The binder, an antibody Fv, covered a patch of a plasmid stabilization protein from Comamonadaceae where strands, loops and one side of a helix came together. This surface offered exposed backbone for hydrogen bonding, aromatic and aliphatic side chains for packing, and charged arginines.

Target sequence: MRKIRLTEAAQKDLERVVEFLATRSPQAAARAQLALADQLEKIKENPTIYRPVPSMPRQREAVLAFGSYGYVIRYLFDSDSDMVYVLRVWHQLEDRE

Starting binder: VH: QVQLQESGPGLVKPSETLSLTCTVSGFSFDDELVHWVRQAPGKGLEWLGVIDTSERYKYNTPFTSRLTISVDTSKNQFSLKLSSVTAADTAVYYCARADRLAFDHWGQGTLVTVSS VL: EIVLTQSPDFQSVTPKEKVTITCRASQSVENLLHWYQQKPDQSPKLLIKHASTLESGIPSRFSGSGSGTDFTLTINSLEAEDAATYYCQQSNSYPWTFGQGTKLEIK

Predicted starting complex, target first:
């Protein structure tokens, strides 16, 4: 059975993006949290259908459409262990580091 | 109920700054963004940029040095400034709203002509 | 930057025929590919979002399919009012980009 794990960075990213929205709209933050959880399940179910990162081909990015914008989820799929590692989560308009 | 309307001068002289306003209604400013798109006469659509109400933004690469997009939530207005214009900047300018990343509402467009 | 290439650039079509327009992306856009109709002197109008979802109020003769890099817009019995220019657009990655357009004319 395939498993999905969030790195410490991804957990902090999720907190950051949800908290940003919560200060403006608690209802939107709750919906975003559910939408993000659903997207993680979609990645777990089909981890190879999302676009590879050009310089790191084992890493991929999935885009979640939410409201007027999107979130980017960067993850790594290890086919040998059948594991998905969520590495980062960004709002589409954030500067990526 | 979402409505967007572009306004601004229809004629701008070369080397000057093109300045447009998009007035919006039916928006929730908690999670809305406005995009700017233009279309030169007889040509295709070109995405210019986007801003949210927290002033995070992205601009299309050719415009990064000349484009400024801004927002004034107290007036329900989004603004576009494009400096150092040439005839190549003659186009119909649209503001648009995306819902789940698809443009479901567009303004009527405003033609800006760059000419002496 | 993700380049979208439409085919054909232009097509002259008889009413009632089935019309197929393709859009190819230079990189995967997942299902974040949308189709717009634009008539002369009008704003673009959303037809299909997320590759295959028909926008409310759009006639059912329009449909979309595809995912990843290859997408198709189908008009399953062309009507005279469908003469317009059609654009695909991706929103997977900034900068957002449009295809070059496909102009449909009646006979």
């Amino acid at each position: 059975m395939r498993k999905i794990r969030l790195t410490e960075a991804a957990q902090k990213d999720l907190e950051r993006v949800v908290e940003f929205l919560a200060t403006r709209s608690p209802q939107a933050a709750a919906r975003a949290q559910l939408a993000l959880a659903d997207q993680l399940e979609k990645i777990k179910e089909n981890p190879t259908i999302y676009r590879p990162v050009p310089s790191m081909p084992r890493q991929r990015e999935a885009v979640l459409a939410f409201g007027s914008y999107g979130y980017v989820i960067r993850y790594l799929f290890d086919s040998d262990s059948d594991m998905v590692y969520v590495l980062r989560v960004w709002h589409q308009l954030e500067d990526r580091e | 109920q979402v409505q967007l309307q572009e306004s601004g001068p229809g004629l701008v002289k070369p080397s000057e700054t093109l300045s447009l306003t998009c007035t919006v209604s039916g928006f929730s400013f908690d999670d809305e963004l406005v995009h700017w798109v233009r279309q030169a006469p007889g040509k295709g659509l070109e995405w210019l940029g986007v801003i949210d109400t927290s002033e995070r933004y992205k601009y299309n690469t050719p415009f990064t040095s000349r484009l400024t997009i801004s927002v004034d939530t107290s007036k329900n207005q989004f603004s576009l400034k494009l400096s150092s214009v040439t005839a190549a900047d003659t186009a119909v300018y649209y503001c648009a709203r995306a819902d789940r990343l698809a443009f479901d509402h567009w303004g009527q467009g405003t033609l800006v002509t760059v000419s002496s | 930057e993700i380049v979208l290439t439409q085919s054909p650039d232009f097509q002259s079509v008889t009413p009632k025929e089935k019309v197929t327009i393709t859009c190819r992306a230079s990189q995967s856009v997942e299902n974040l590919l949308h189709w717009y109709q634009q008539k002369p002197d009008q704003s673009p109008k959303l037809l299909i979002k997320h590759a295959s979802t028909l926008e409310s109020g759009i006639p059912s003769r329009f449909s979309g399919s595809g995912s990843g890099t290859d997408f198709t817009l189908t008009i399953n019995s062309l009507e005279a009012e469908d003469a317009a220019t059609y654009y695909c657009q991706q929103s997977n990655s900034y900068p957002w980009t449009f295809g070059q357009g496909t102009k449909l004319e009646i006979k």

All structures and effects on binding described here were computed, and none was tested by experiment. Numbering runs sequentially along each chain, without an antibody numbering scheme. Binder residues are marked heavy or light, and all others belong to the target. The starting binder served as the first running best.

The first variant combined heavy L101T and light E30Y. Heavy Leu101 had rested against the target's Ala65, Tyr69 and Gly70, while light Glu30 had touched Tyr50 and hydrogen-bonded to the Val63 backbone. By the model's reckoning, this was a far weaker binder than the start. No reliable pose emerged, so the loss could not be traced to either site.

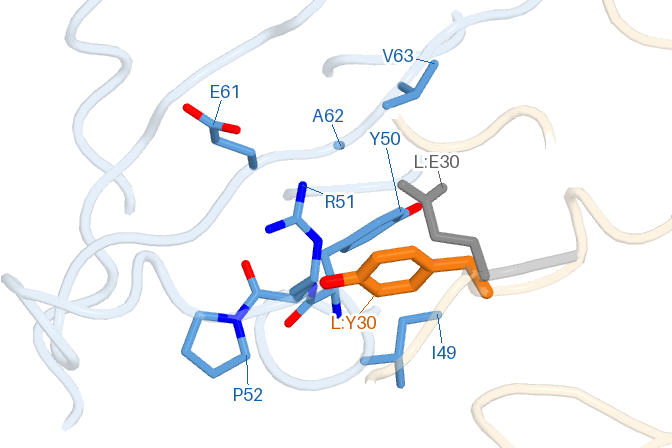
Light E30Y is shown near target Tyr50 and Val63, with the old side chain gray, the new one orange and target residues blue. These views use one predicted model apiece and draw its polar contacts as dashes; the description keeps to bonds found in a majority of the models.

Heavy D31A and E32S removed two acidic side chains, the first lying against Tyr69 and the second hydrogen-bonded to Ser68. Once they were made, the predicted interaction was about the same, and the start remained the running best. Both new residues only grazed Ser68, while light Glu30 gained contact with Ala62. Neither acid appeared essential.

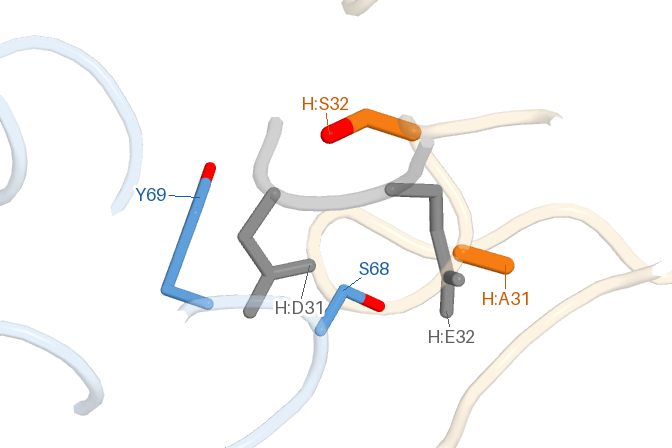
Heavy D31A and E32S are shown with target Ser68 and Tyr69.

Next came heavy R100Y with light N92D. Heavy Arg100 had touched Ala65 and shared a backbone-to-backbone hydrogen bond with Gly67, and light Asn92 had bonded to Arg51. Introducing the pair sharply lowered predicted affinity. The binder could not be placed with confidence, leaving no contacts to explain why.

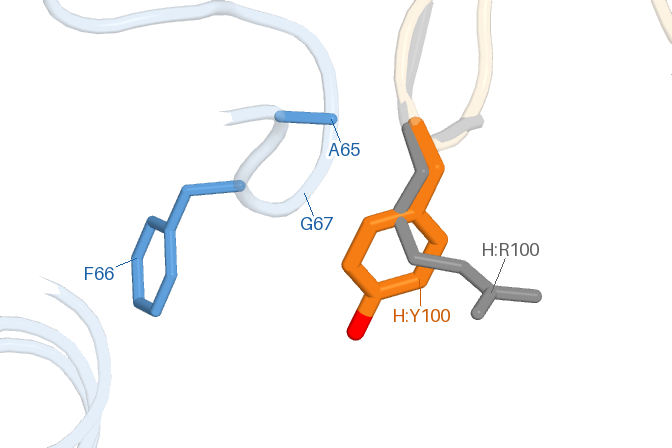
Heavy R100Y is shown with target Ala65, Phe66 and Gly67.

Heavy E32Q, D52L and R97F were tried with light L32H. Heavy Glu32 had bonded to Ser68, heavy Asp52 had met Leu93 and light Leu32 had met Val63, whereas heavy Arg97 had no lasting target contact. The model judged this variant much weaker than the running best. Its placement was uncertain, and no single substitution could be blamed.

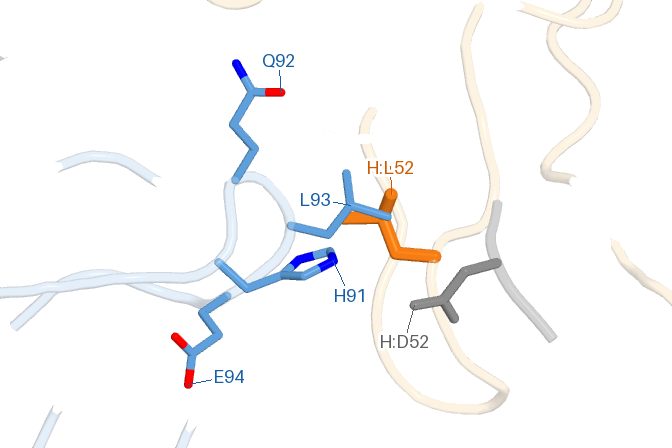
Heavy D52L is overlaid on the earlier pose near target His91, Gln92 and Leu93.

Heavy L33Q replaced a leucine touching Ser68, Tyr69 and Leu93, and light Y94F took the hydroxyl off a ring lying against Gln92 and Leu93. With both made, the modelled interaction was strengthened, and this variant became the running best. Heavy Gln33 hydrogen-bonded to the Ser68 backbone, light Phe94 kept the ring's contacts, and heavy Leu101 now reached Gln92. An amide suits exposed backbone because it can both donate and accept hydrogen bonds, although either substitution might have supplied the gain.

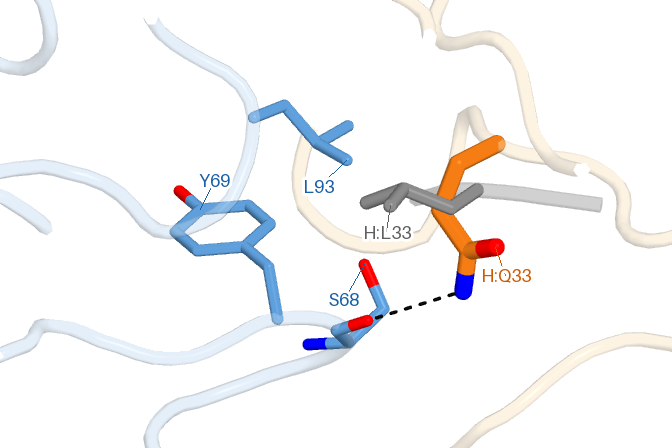
Heavy L33Q is shown with target Ser68, Tyr69 and Leu93.

Heavy V50M lengthened a side chain that had just brushed Leu93, and heavy R100Y again replaced the arginine beside Ala65 and Gly67. Introducing them lowered the computed affinity. The binder adopted another pose, with heavy Tyr100 against Thr7, Leu76, Tyr85 and Leu87 and heavy Met50 lacking a steady partner. The ring may have favored this largely hydrophobic patch at the expense of the original fit.

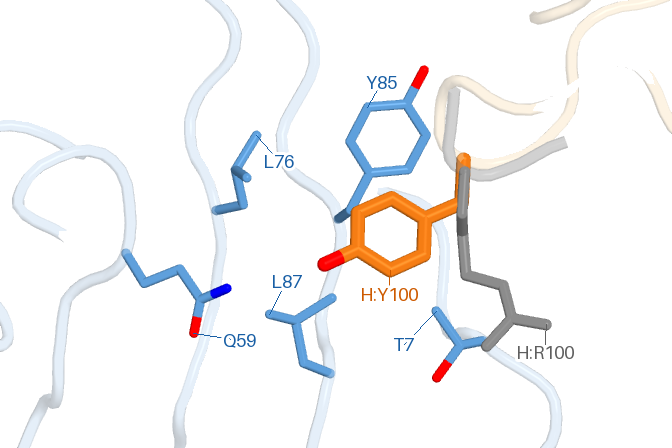
Heavy R100Y is shown with target Thr7, Leu76, Tyr85 and Leu87.

Heavy S54E changed a serine hydrogen-bonded to Arg24, and light A51G changed a residue with no regular target contact. The variant was predicted to bind more strongly and became the running best. Heavy Glu54 formed a salt bridge with Arg24 and lay against both it and Phe20, while light Gly51 stayed unengaged. Glutamate's longer reach and complementary charge were the likelier cause, though it was not tested alone.

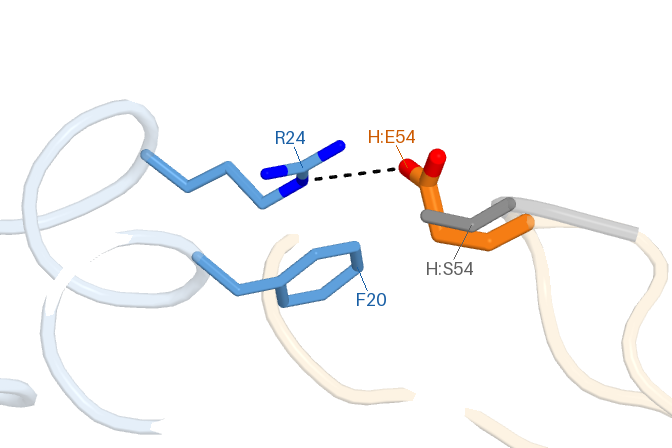
Heavy S54E is shown with target Phe20 and Arg24.

Heavy R56S and L101R came with light L32R and N92T. Heavy Arg56 had lain against Phe20, His91 and Leu93, and heavy Leu101 against Ala65, Tyr69, Gly70 and Gln92. Light Leu32 had touched Val63, and light Asn92 had bonded to Arg51. Once these substitutions were made, the predicted interaction was severely undermined. No dependable pose remained, but putting charges where leucines had covered nonpolar surface was plausibly costly.

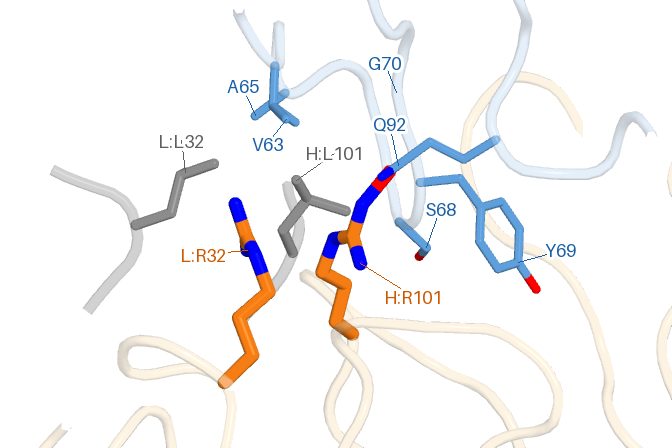
Heavy L101R and light L32R are shown with target Val63, Ala65, Tyr69 and Gln92.

Another variant joined heavy R56M, Y57I and K58M to light S91I. All three heavy residues had met Leu93, heavy Tyr57 only faintly, and heavy Arg56 had also touched Phe20 and His91. Light Ser91 had skimmed Gln92. Introducing this set greatly reduced the expected affinity. The model found no convincing pose, perhaps because so much around Leu93 changed at once.

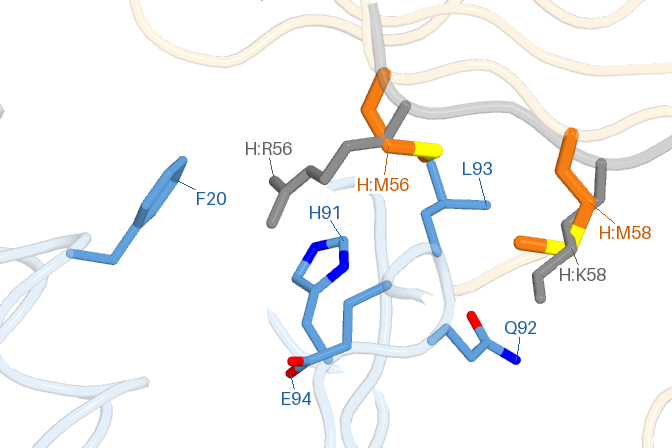
Heavy R56M and K58M are overlaid on the earlier pose near target Phe20, His91 and Leu93.

Heavy V50D and D52G were combined with light E30T and F94L. Heavy Asp52 and, marginally, heavy Val50 had touched Leu93. Light Phe94 had covered Gln92 and Leu93, and light Glu30 had met Tyr50, Ala62 and the Val63 backbone. By the model's estimate, this variant bound far more weakly than the running best. It had no trustworthy pose, though the shorter side chains may have fallen short of their partners.

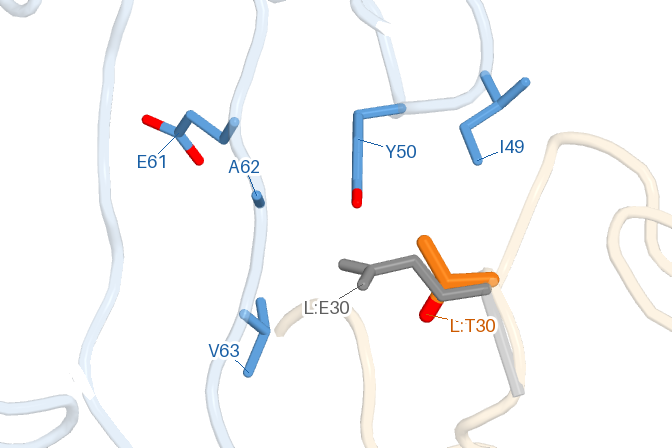
Light E30T is overlaid on the earlier pose near target Tyr50, Ala62 and Val63.

Light E30Q, at that same site by Tyr50, Ala62 and Val63, came with light L33V and heavy F29H and D99E. Heavy Asp99 had grazed Gly67 and Ser68, while heavy Phe29 and light Leu33 had no persistent target contact. With these in place, the computed interaction was strengthened, and all four passed into the running best. Light Gln30 kept the backbone bond and packed against Tyr50 and Val63. The other three gained no contacts, and light Asn92 lost its bond to Arg51. A neutral amide may have been easier to bury than a carboxylate, but the contacts did not settle the cause.

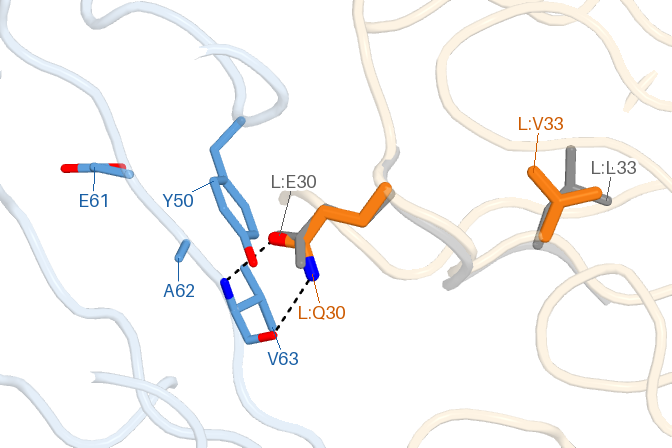
Light E30Q and L33V are shown with target Tyr50, Glu61, Ala62 and Val63.

Heavy Q33Y, D52L and R100V were then made with light F94L. In the running best, heavy Gln33 lay against Tyr69 and Leu93, heavy Asp52 against Leu93, and light Phe94 against Gln92 and Leu93, while heavy Arg100 bonded to Gly67. Introducing the four lowered predicted affinity steeply. The binder shifted, bringing heavy Tyr33 to Ser81 and Met83, heavy Leu52 to Ser81, heavy Val100 to Tyr85 and Leu87, and light Leu94 to Asp80. These contacts apparently could not replace the cluster around Leu93.

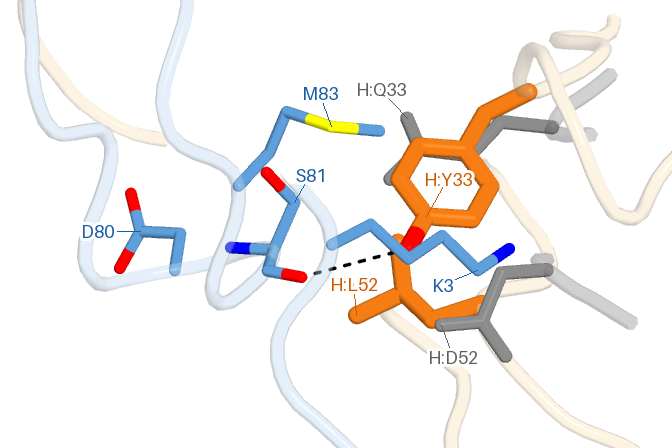
Heavy Q33Y and D52L are shown with target Asp80, Ser81 and Met83.

Heavy D31N and R56M followed. Heavy Asp31 had touched Tyr69 and bonded through its backbone to Ser68. Heavy Arg56 had spanned Phe20, His91 and Leu93, hydrogen-bonding to His91. The model rated this variant a weaker binder than the running best. Heavy Asn31 added a hydrogen bond to Tyr69, and other bonds appeared at Ser68 and Gln92, but heavy Met56 reached only Leu93 and Glu94, and heavy Val50 lost Leu93. Losing arginine's hold on Phe20 and His91 probably outweighed the gains.

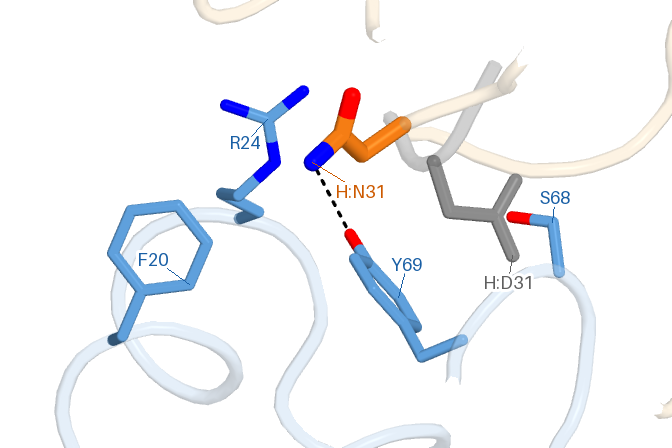
Heavy D31N is shown with target Ser68 and Tyr69.

Heavy R100N and light S28F altered residues hydrogen-bonded to the backbones of Gly67 and Ile49, respectively. Once they were made, the modelled interaction was roughly preserved, and the running best stayed unchanged. Heavy Asn100 kept the Gly67 bond, which used only main-chain atoms. Light Phe28 traded the Ile49 bond for packing against Tyr50 and Arg51, and heavy Val50 lost Leu93. Gains and losses seemed to cancel.

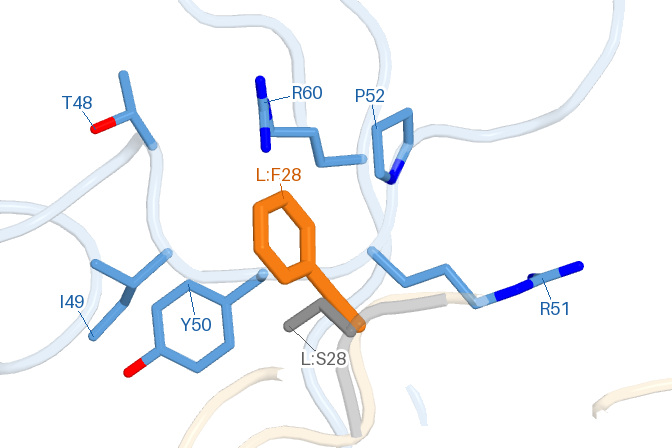
Light S28F is shown with target Ile49, Tyr50 and Arg51.

Heavy D30Y and L101Y placed tyrosines where an aspartate had touched Arg24 and a leucine had touched Ala65 and Tyr69. Introducing them lowered the expected affinity. Yet heavy Tyr30 added Ser25 and Ala28 to its contacts, and heavy Tyr101 added Val63, Gly70 and a hydrogen bond to Gln92, while heavy Val50 lost Leu93. The contacts did not readily explain the decline, though bulky rings can touch more surface while fitting less well.

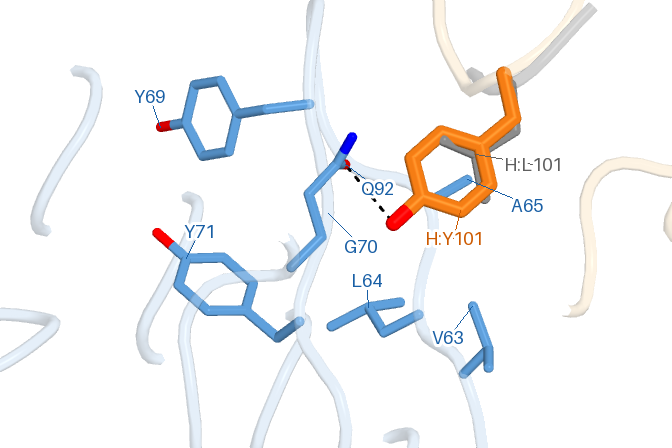
Heavy L101Y is shown with target Val63, Ala65, Tyr69 and Gln92.

Heavy Q33L and E99D restored two starting residues alongside light S28Q and S91Y. Heavy Gln33 had met Tyr69 and Leu93, and light Ser28 had bonded to the Ile49 backbone. Heavy Glu99 had only brushed Gly67 and Ser68, as light Ser91 had Gln92. By the model's reckoning, this variant was far weaker than the running best. Heavy Leu33 and light Gln28 kept their predecessors' contacts, and heavy Asp99 still grazed Gly67. However, light Tyr91 found no stable partner, and the unchanged light Gln30 lost both its bond and its packing with Val63. The large tyrosine may have displaced the neighboring loop.

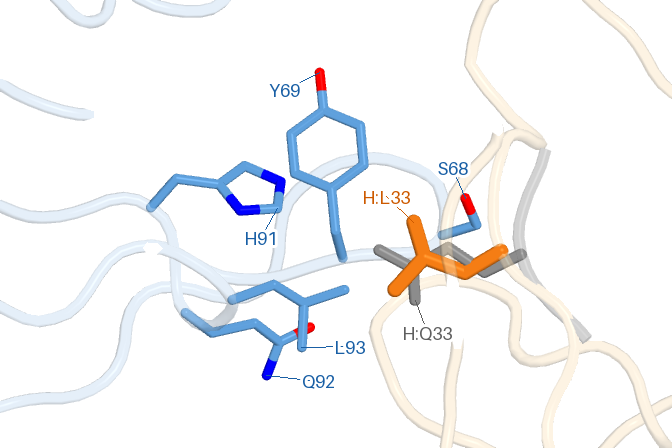
Heavy Q33L is shown with target Ser68, Tyr69 and Leu93.

The best design overall carried heavy F29H, L33Q, S54E and D99E with light E30Q, L33V, A51G and Y94F. It was predicted to bind far better than the start, with a confidently modelled interface.

Final binder: VH: QVQLQESGPGLVKPSETLSLTCTVSGFSHDDEQVHWVRQAPGKGLEWLGVIDTEERYKYNTPFTSRLTISVDTSKNQFSLKLSSVTAADTAVYYCARAERLAFDHWGQGTLVTVSS VL: EIVLTQSPDFQSVTPKEKVTITCRASQSVQNLVHWYQQKPDQSPKLLIKHGSTLESGIPSRFSGSGSGTDFTLTINSLEAEDAATYYCQQSNSFPWTFGQGTKLEIK

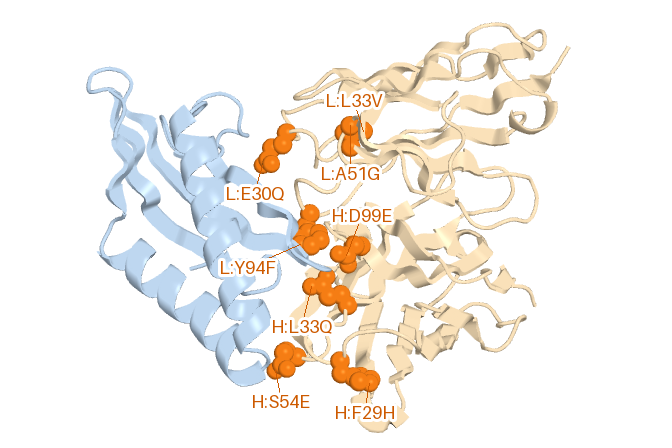
The final complex is shown with the target pale blue, the binder pale orange and the side chains that differ from the start as orange spheres.

The predictions favored a binder that surrounded the target's Leu93 with heavy Gln33, Val50, Asp52, Arg56 and Lys58 and the aromatic ring of light Phe94. They favored an acid at heavy 54 to pair with Arg24, arginine at heavy 56 to reach Phe20 and His91, and medium-sized hydrophobic side chains at heavy 101, over Ala65 and Tyr69, and light 32, over Val63. Light 30 seemed best served by a polar side chain long enough to bond to the Val63 backbone. Heavy 100 held Gly67 through its main chain and tolerated asparagine.

The predictions disfavored variants with tyrosine or valine at heavy 100, threonine, arginine or tyrosine at heavy 101, bulky residues at light 91, or extensive changes around Leu93. Because substitutions always came in groups, each of these preferences remained an inference.